# A Nanobody on the Strand and Helices of a Phage Gp15 Family Protein

The surface in front of us is a mixed one: a short exposed strand, flanked by helices on both sides and joined by loops. It belongs to a bacteriophage Gp15 family protein from Bacillota, and the sequence shown may be one domain of it. The binder is a nanobody, a single antibody domain that reaches its target mainly through three loops, CDR1, CDR2 and CDR3. The structures here were computed, and so was every verdict on binding, which rests on a predicted quality of the interface and not on a measurement.

Target sequence: MYNFLLDSLPDEYEGYLIRTDYRVGIQISQALEDEELTPQERLAVAFSLLYGEGAPPVQTAYRGLTWFLNAGNPPEEEGEPGGAGQEETGIRFFSFDYDATRLYSGFRRMYHIDLDKTPMHWFRFLALLGDLGECAFTQVVHYRTADLSKMDKETRRTYQRMRHKYALPQPESEESKAFMEKLLTPSSDDHSVGT

Starting nanobody sequence: QVQLVESGGGLVQAGGSLRLSCAASRSFFWINSMGWYRQAPGKQRELVADISRSGSTIYADSVKGRFTIARDNAKNTAYLQMNSLKPEDTAVYYCNAQVLGWWSRQLWGQGTQVTVSS

Backbone model:
Amino acid sequence: MYNFLLDSLPDEYEGYLIRTDYRVGIQISQALEDEELTPQERLAVAFSLLYGEGAPPVQTAYRGLTWFLNAGNPPEEEGEPGGAGQEETGIRFFSFDYDATRLYSGFRRMYHIDLDKTPMHWFRFLALLGDLGECAFTQVVHYRTADLSKMDKETRRTYQRMRHKYALPQPESEESKAFMEKLLTPSSDDHSVGT
Amino acid sequence: QVQLVESGGGLVQAGGSLRLSCAASRSFFWINSMGWYRQAPGKQRELVADISRSGSTIYADSVKGRFTIARDNAKNTAYLQMNSLKPEDTAVYYCNAQVLGWWSRQLWGQGTQVTVSS
């Protein structure tokens, strides 16, 4: 975890220079979700975006990509046997494509930041994204993710309609979904990276 | 690295009070909801209380008026104030959070024993 008050944000991974502007991070995210690309093509594009022409060997490049997408946080610890569980639902709740205008206006309104004109390190962008208050973007996220079983009948009907209206495209293949889940939930088994 | 850290359980006399807390050890984009479920021996796990990011709350009928849930979004922490405790409140209390990172996830705490003696 970087202390944004004390630490310089990183511009390299294990000695390899990286491109850190938030728009590069957005482009990487879009490439990794591109259903017209194979998983191998998605990684190749992501490495080119992140490292430019100076990409490290594939195993290092993959670790750096995972690290970069997780805002410089270490990989999650391997799940403890019999410990507190995570249940991965795999529900995609936002898209830099479909929510672009809402994200732009959210940053404009909440932070007075014009994203079109403001260079920003990807880690800083993710921190601000996660701190967005109530705005059009976070309301759409709430429609997509709220637990309908906890609502009264009238509210549930409204949310069902809005969830349909703001639905995101589903991944077309289980291979594509599994690829993204593996990339974004790194394993402590470093030699079993599924590239 | 994402864990729910629970605290605050224990043994208390009927009519007493306890306060549970649950903190996410690391923040994702945001924590959409936080809450508690409880499970008594031989019973199904049941919702106790839930609070959304916007502060909307839900309580089980059996705890309304006695329990209060609150959250501190800056600390990614929820609190359950349990007043007027009864022996039937005895259970393991599990913190639950819906976490929105790249994907939505449900996280569960390890559980905190609450025992109310008569």

Residues are numbered sequentially along each chain, so nanobody numbers may differ from the usual antibody schemes.

On the target, the strand runs from E88 to I91. Acidic E87 sits just before it, and aromatic F93 and F94 follow it. The helices around it offer greasy side chains such as L126 and L129, a tryptophan, W122, and charged residues such as K150 and K177. A binder here has to deal with grease and charge side by side.

Each mutant below was compared with the parent sequence, meaning the best design up to that point.

## F29 in CDR1 and the far side of CDR3

The first mutant carried two replacements, F29Y in CDR1 and L107I near the end of CDR3. It was less likely to bind, by the model, and the parent sequence stayed as it was. Neither sequence was given a trustworthy placement on the target, so there were no contacts to compare. The result can't be explained from the structure, or pinned on either residue.

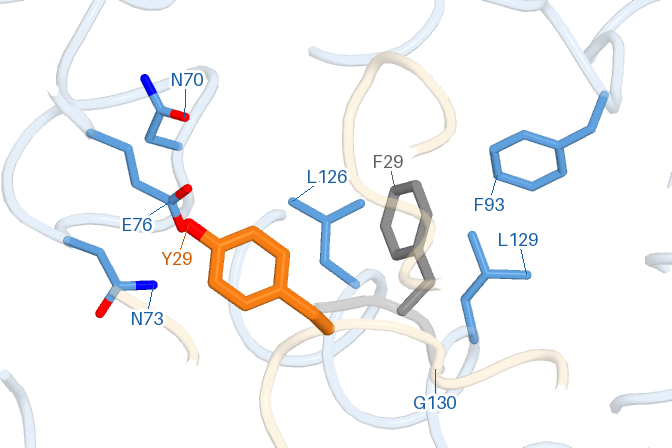
F29Y in the nanobody, with the old side chain in gray, the new one in orange, and target residues including N70, F93, L126 and L129 in blue. These views use one predicted model apiece and draw its polar contacts as dashes; only those that persist from model to model count as bonds in the text.

The second mutant had a single replacement in CDR3, R105K. By the model it was more likely to bind, and it became the parent sequence. The earlier placement was unreliable, but in the new one K105 formed a salt bridge with the target's E87. A positive side chain suits that acidic residue. Arginine is positive too, though, so charge alone doesn't explain why lysine did better.

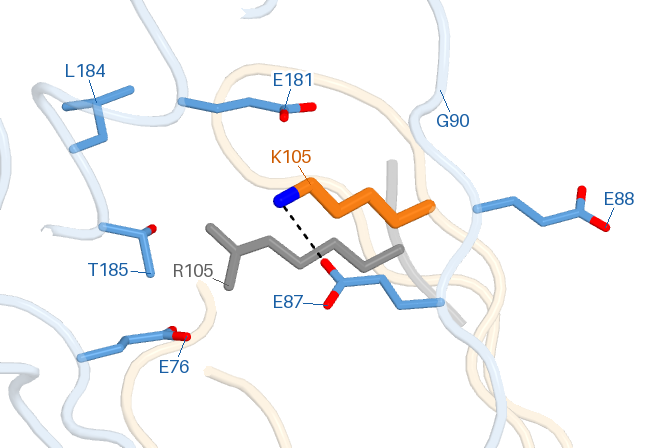
R105K in CDR3, with target residues including E87, E88, G90 and E181.

## The L126 patch, K150 and E87

F29T in CDR1 and D50N in CDR2 came together in the next mutant. It was much less likely to bind, by the model, and was dropped. In the parent sequence, F29 packed against the target's L126, L129 and G130, while D50 packed against K150 and formed a salt bridge with it. The mutant had no reliable placement. Asparagine has no charge to offer K150, and threonine is much smaller than phenylalanine, so either loss may have contributed. The pair doesn't tell us how much each one mattered.

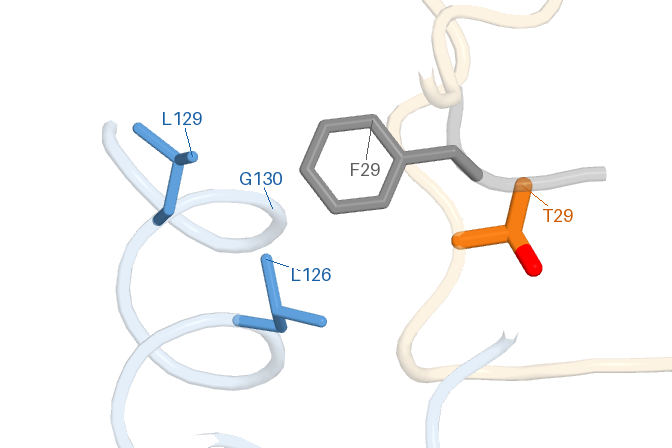
F29T in CDR1, with target residues L126, L129 and G130.

Then came L100F with Q106E, both in CDR3. This mutant, too, was much less likely to bind according to the model, and the parent sequence was kept. L100 had packed against the target's F93 and T145. Q106 had joined its backbone to the backbone of E88 by a hydrogen bond. Neither contact could be confirmed in the mutant, which lacked a dependable placement. One plausible reason is that a glutamate at 106 put a negative charge near the target's acidic E87 and E88, but L100F may have done harm as well.

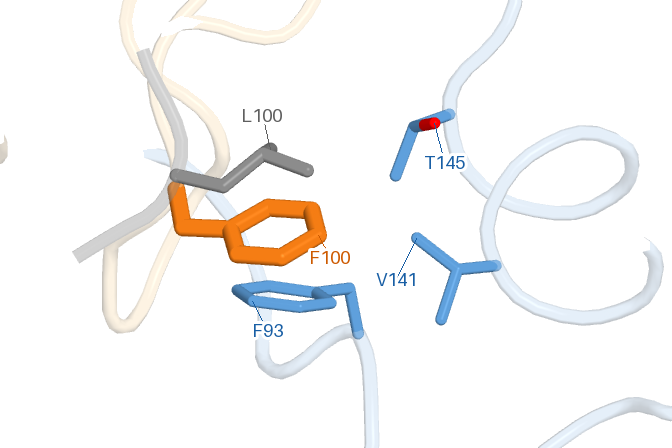
L100F laid onto the earlier design's pose, with target residues F93, V141 and T145.

K105E was made alone, which makes it easier to read. The model rated this mutant less likely to bind, and K105 remained. The lysine had been in a salt bridge with E87. Glutamate reversed the charge, which probably replaced attraction with repulsion, and no confident placement came back.

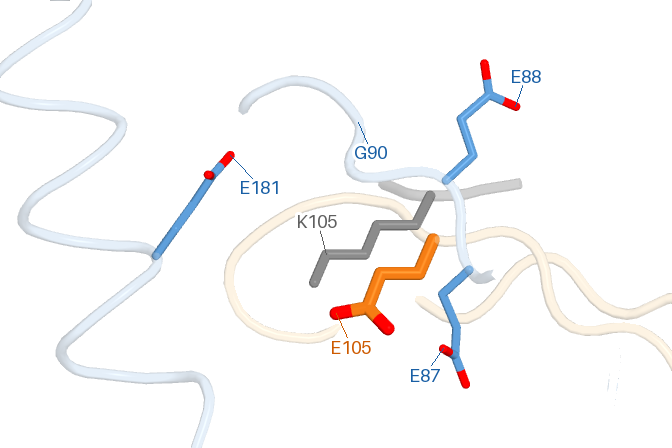
K105E in CDR3, with target residues E87, E88, G90 and E181.

Two replacements facing K150 followed, S33N in CDR1 and I58E in CDR2. The mutant was less likely to bind, by the model, so neither was carried forward. In the parent sequence, both S33 and I58 made only marginal contact with K150. One might have expected a glutamate to pair with that lysine, but the mutant's placement was too uncertain to show whether it did. The contacts leave this result unexplained.

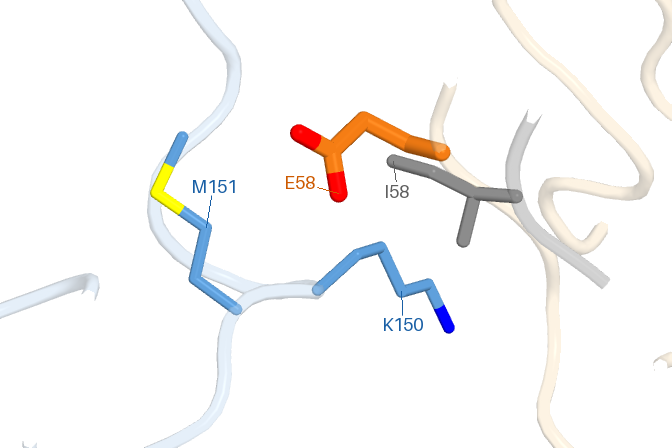
I58E in CDR2, with target residues K150 and M151.

## W102, W103 and S104 along the strand

W102A and W103Y changed two neighboring tryptophans in CDR3. Their mutant was less likely to bind, in the model's estimate, and the parent sequence held. W102 had packed against the target's S29, L69, W122 and L184, and its backbone had hydrogen-bonded to R92. W103 had lain across G90, I91, R92, E172, K177, M180, E181 and L184, with a hydrogen bond to E172. Alanine removes most of the large aromatic surface at 102, a likely cost, but the mutant had no reliable placement and the two changes can't be separated here.

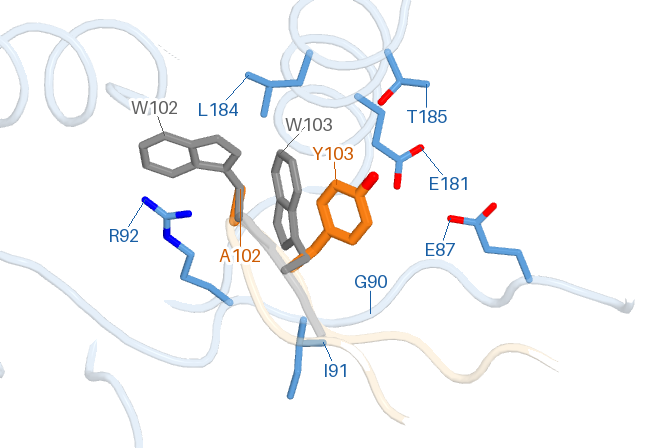
W103Y and W102A laid onto the earlier design's pose, with target residues including G90, I91, R92, E181 and L184.

F29Y returned in the next mutant, this time with S104T in CDR3. By the model it was about as likely to bind as the parent sequence, and it was not carried forward. Y29 had no steady contact with the target, whereas F29 had packed against L126, L129 and G130. T104 kept the backbone pairing with I91 that S104 had made, added hydrogen bonds to T89, and packed against I91, F93 and T145. Nearby, W102 moved off L69 and W122 and onto E33, R92 and M180, and L100 left T145. The gains at 104 may have offset the losses elsewhere.

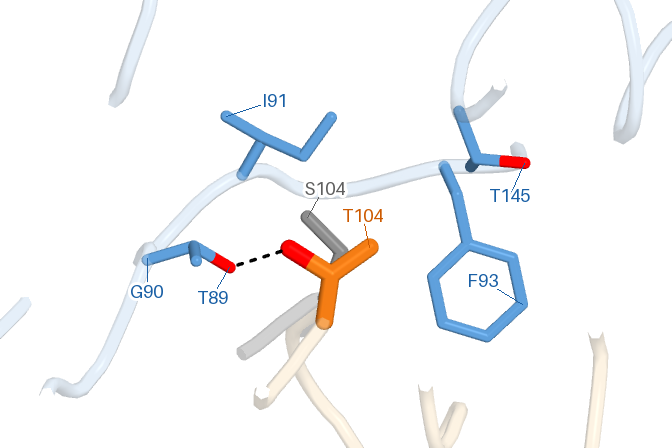
S104T in CDR3, with target residues T89, G90, I91, F93 and T145.

W103Y and S104T were then joined in one mutant. It was much more likely to bind, by the model, and became the parent sequence. Y103 kept the hydrogen bond to E172 and most of the tryptophan's packing, giving up G90 and E181 but reaching T89. T104 paired its backbone with those of G90 and I91, while its side chain hydrogen-bonded to the backbone of I91 and packed against I91, F93 and T145. Threonine's extra methyl group, compared with serine, probably helped with that packing. F29 also reached F93, I58 packed against K150 and W102 against R92, while Q98 and L100 lost their packing on T145. The gain belongs to the pair, since neither replacement was tested alone.

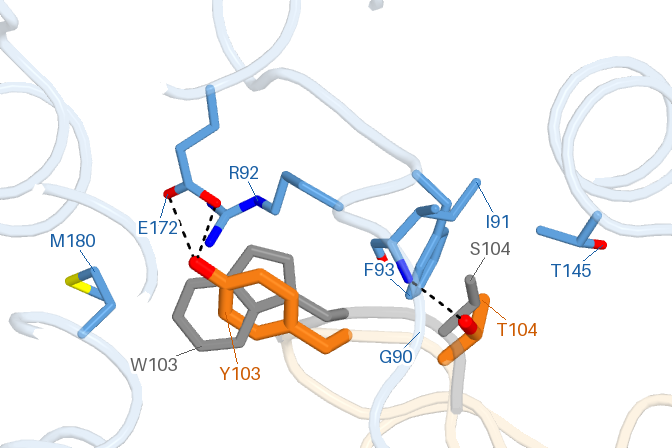
W103Y and S104T in CDR3, with target residues including G90, I91, F93, T145, E172 and M180.

## Position 28, the aromatic pocket and E87

F28L in CDR1 was paired with W102G in CDR3. The model made this mutant much less likely to bind, and both residues were restored. F28 had packed against the target's N70 and A71. W102 had packed against S29, L69, R92, F94, F96, W122 and L184, and its side chain had hydrogen-bonded to the backbone of L69. Glycine has no side chain to fill that space, which probably cost a good deal. Without a reliable placement for the mutant, the effect of F28L stays unknown.

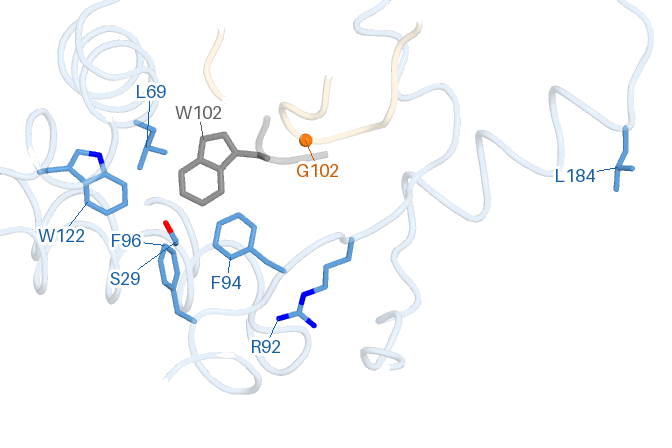
W102G in CDR3, with target residues including L69, F94, F96, W122 and L184.

Position 28 changed again in a mutant with F28I and L107N. It was more likely to bind, by the model, and these replacements entered the parent sequence. I28 still packed against N70, though no longer against A71. At 107, leucine had packed against E87, and asparagine hydrogen-bonded to it instead. A polar side chain is a more natural neighbor for an acidic one, which may be part of the reason. F29 also gained packing on F137, and K105 on T89. The two replacements share the credit.

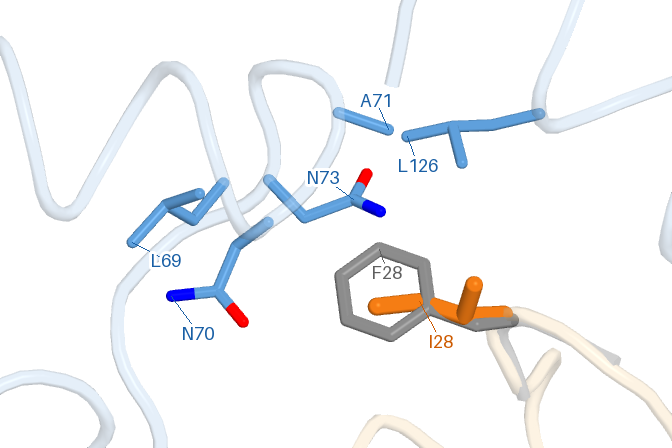
F28I in CDR1, with target residues L69, N70, A71, N73 and L126.

Y103G stood alone. This mutant was much less likely to bind, by the model, and Y103 was kept. The tyrosine had packed against T89, I91, R92, E172, K177, M180 and L184, and had hydrogen-bonded to E172. Glycine offers neither the ring nor the hydroxyl group, so it was probably this side chain's contacts that were missed. The mutant had no confident placement.

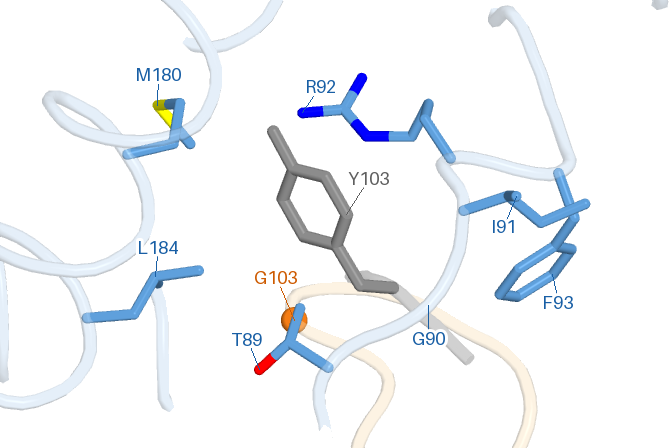
Y103G laid onto the earlier design's pose, with target residues including T89, I91, R92, M180 and L184.

## From K150 to the pocket around W122

I58Q in CDR2 and Q106R in CDR3 made up the next mutant. It was less likely to bind, by the model, and was set aside. Q58 kept its packing on K150 and added a side-chain hydrogen bond to that residue's backbone. R106 formed a salt bridge with D147 but gave up the backbone pairing with E88, and it sat close to K150, which carries the same charge. That repulsion may have outweighed the new salt bridge. W30 gained packing on F137, while Y103 lost T89 and K177, and K105 lost its packing on E87.

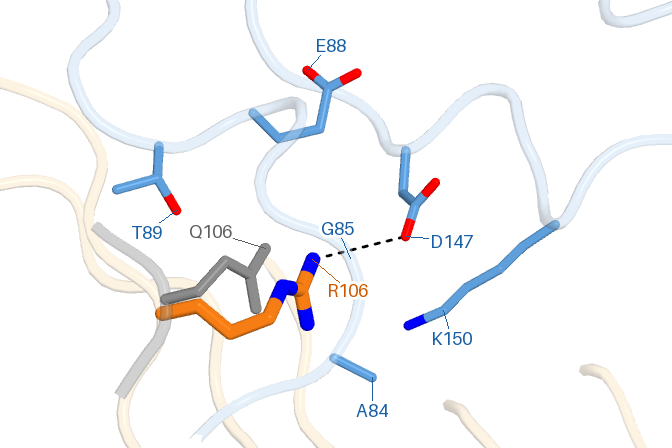
Q106R in CDR3, with target residues including E88, D147 and K150.

Q98T and G101M, both in CDR3, came as a pair. Their mutant was much less likely to bind, according to the model, and the parent sequence stayed. The side chain of Q98 had hydrogen-bonded to the backbone of T145, while G101 had only grazed F93 and F94. Threonine is shorter than glutamine and may not have reached T145. Methionine is far bulkier than glycine, however, and with no trustworthy placement the blame can't be divided.

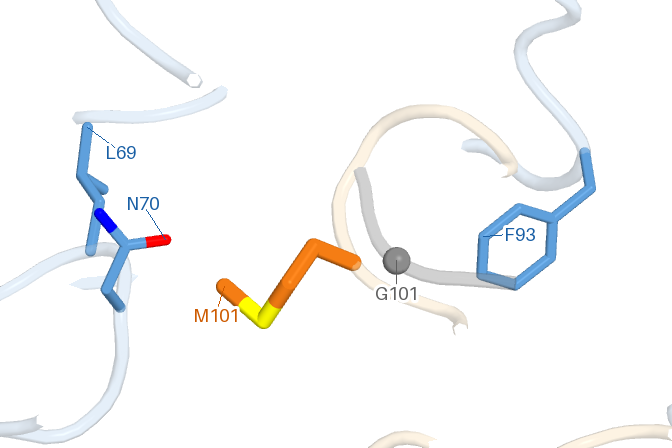
G101M in CDR3, with target residues L69, N70 and F93.

R26A in CDR1 was combined with Y103F in CDR3. By the model's reckoning the mutant was less likely to bind, and neither replacement was kept. R26 had packed against the target's M1, and A26 made no steady contact. F103 kept most of the tyrosine's packing and added E181, but lost T89 and the hydrogen bond to E172. Phenylalanine has no hydroxyl group, so it couldn't replace that bond. F29 also lost F137, T104 lost its packing on I91, and K105 lost T89, so the decline can't be traced to one position.

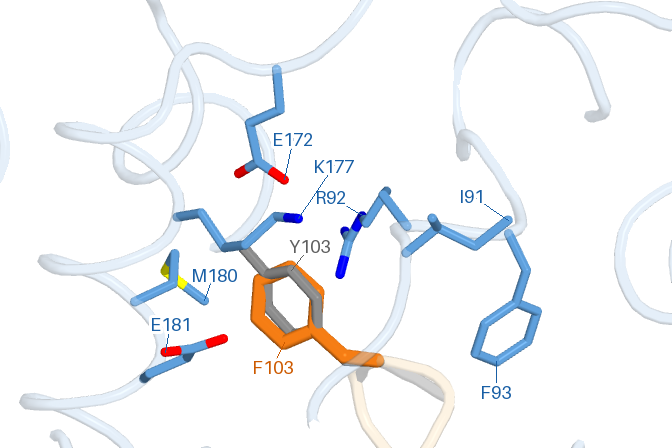
Y103F in CDR3, with target residues including I91, R92, E172, K177 and M180.

N32E in CDR1 came with Q106N in CDR3. This mutant was more likely to bind, by the model, and became the parent sequence. N32 had hydrogen-bonded to T145, whereas E32 hydrogen-bonded to H142 and packed against it. An acidic side chain can suit a histidine, especially one that carries a positive charge. N106 kept the backbone pairing with E88. F29 picked up L126 and G130 but lost F137, and W102 gained L126 while losing its packing on S29 and L69. Again, the improvement belongs to the pair.

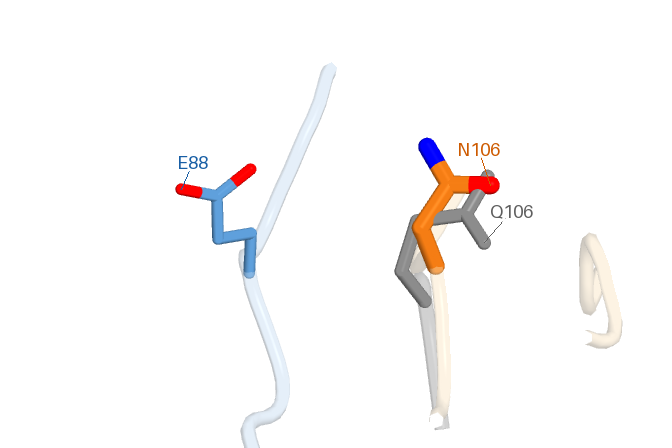
Q106N in CDR3, with target residue E88.

R26K and W102T went into one further mutant. It was much less likely to bind, by the model, and the parent sequence was retained. W102 had packed against R92, F94, F96, W122, L126 and L184, with its side chain hydrogen-bonded to the backbone of L69. T102 only grazed G90. R26 had made slight contact with M1, and K26 made none that lasted. The small, polar threonine probably couldn't fill the aromatic pocket. The whole nanobody also shifted: W30 gained F93, S52 gained H142 and R53 gained T138, while I28 lost N70, Q98 lost T145 and Y103 lost T89.

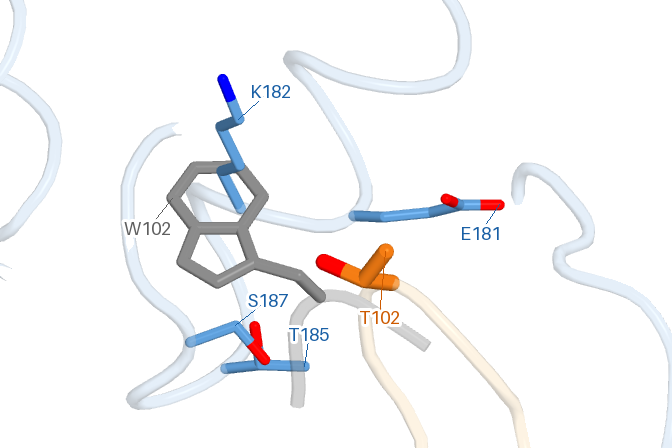
W102T, with the old binder laid onto the new pose, and target residues E181, K182, T185 and S187.

## The assembled interface

The best design overall was the parent sequence that went into that comparison. It carried F28I, N32E, W103Y, S104T, R105K, Q106N and L107N, and by the model it was much more likely to bind than the starting sequence.

Final nanobody sequence: QVQLVESGGGLVQAGGSLRLSCAASRSIFWIESMGWYRQAPGKQRELVADISRSGSTIYADSVKGRFTIARDNAKNTAYLQMNSLKPEDTAVYYCNAQVLGWYTKNNWGQGTQVTVSS

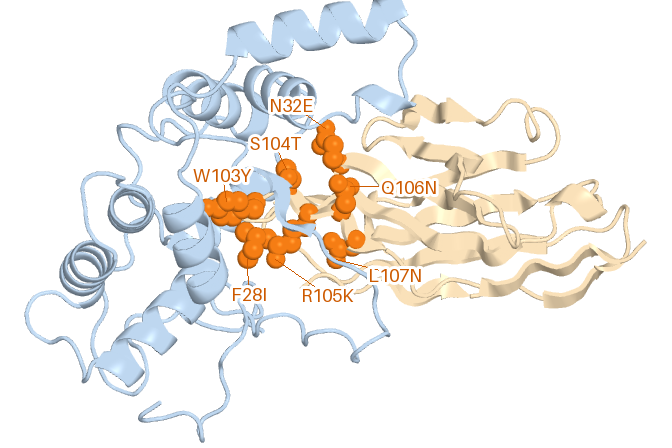
The whole final complex, with the target in pale blue, the nanobody in pale orange, and the side chains that differ from the start as orange spheres.

## What this target wants from a binder

The predictions favored a CDR3 that lies along the strand and fills the pocket beside it. At 102 they favored tryptophan, set among F94, F96, W122 and L126. Alanine, glycine and threonine all appeared in mutants that fared worse, though always with a second replacement. At 103 they favored tyrosine, which combines an aromatic ring with a hydrogen bond to E172. Glycine failed there on its own, while the case against phenylalanine is weaker because R26A came with it. Threonine at 104 suited the strand, at least alongside Y103.

Near E87, the predictions favored a positive side chain at 105, with lysine ahead of arginine and glutamate clearly worse than lysine. At 106, small, neutral asparagine did well in its pair, whereas glutamate and arginine both appeared in poorer ones. Asparagine at 107 came in with a gain, but its bond to E87 was not among the final design's contacts, so its role is uncertain.

From CDR1, the predictions favored phenylalanine at 29, against L126 and L129. Tyrosine and threonine there never brought an improvement. Glutamate at 32 suited H142, and isoleucine at 28 was acceptable against N70, each with support only from a pair. In CDR2, D50 offered K150 an opposite charge, and its one replacement, made together with F29T, fared much worse.

What to avoid follows from this: small side chains in the aromatic pocket, negative charge facing E87 and E88, and positive charge crowding K150. Q98, L100 and G101 also look best left alone, though each was changed only once and never by itself.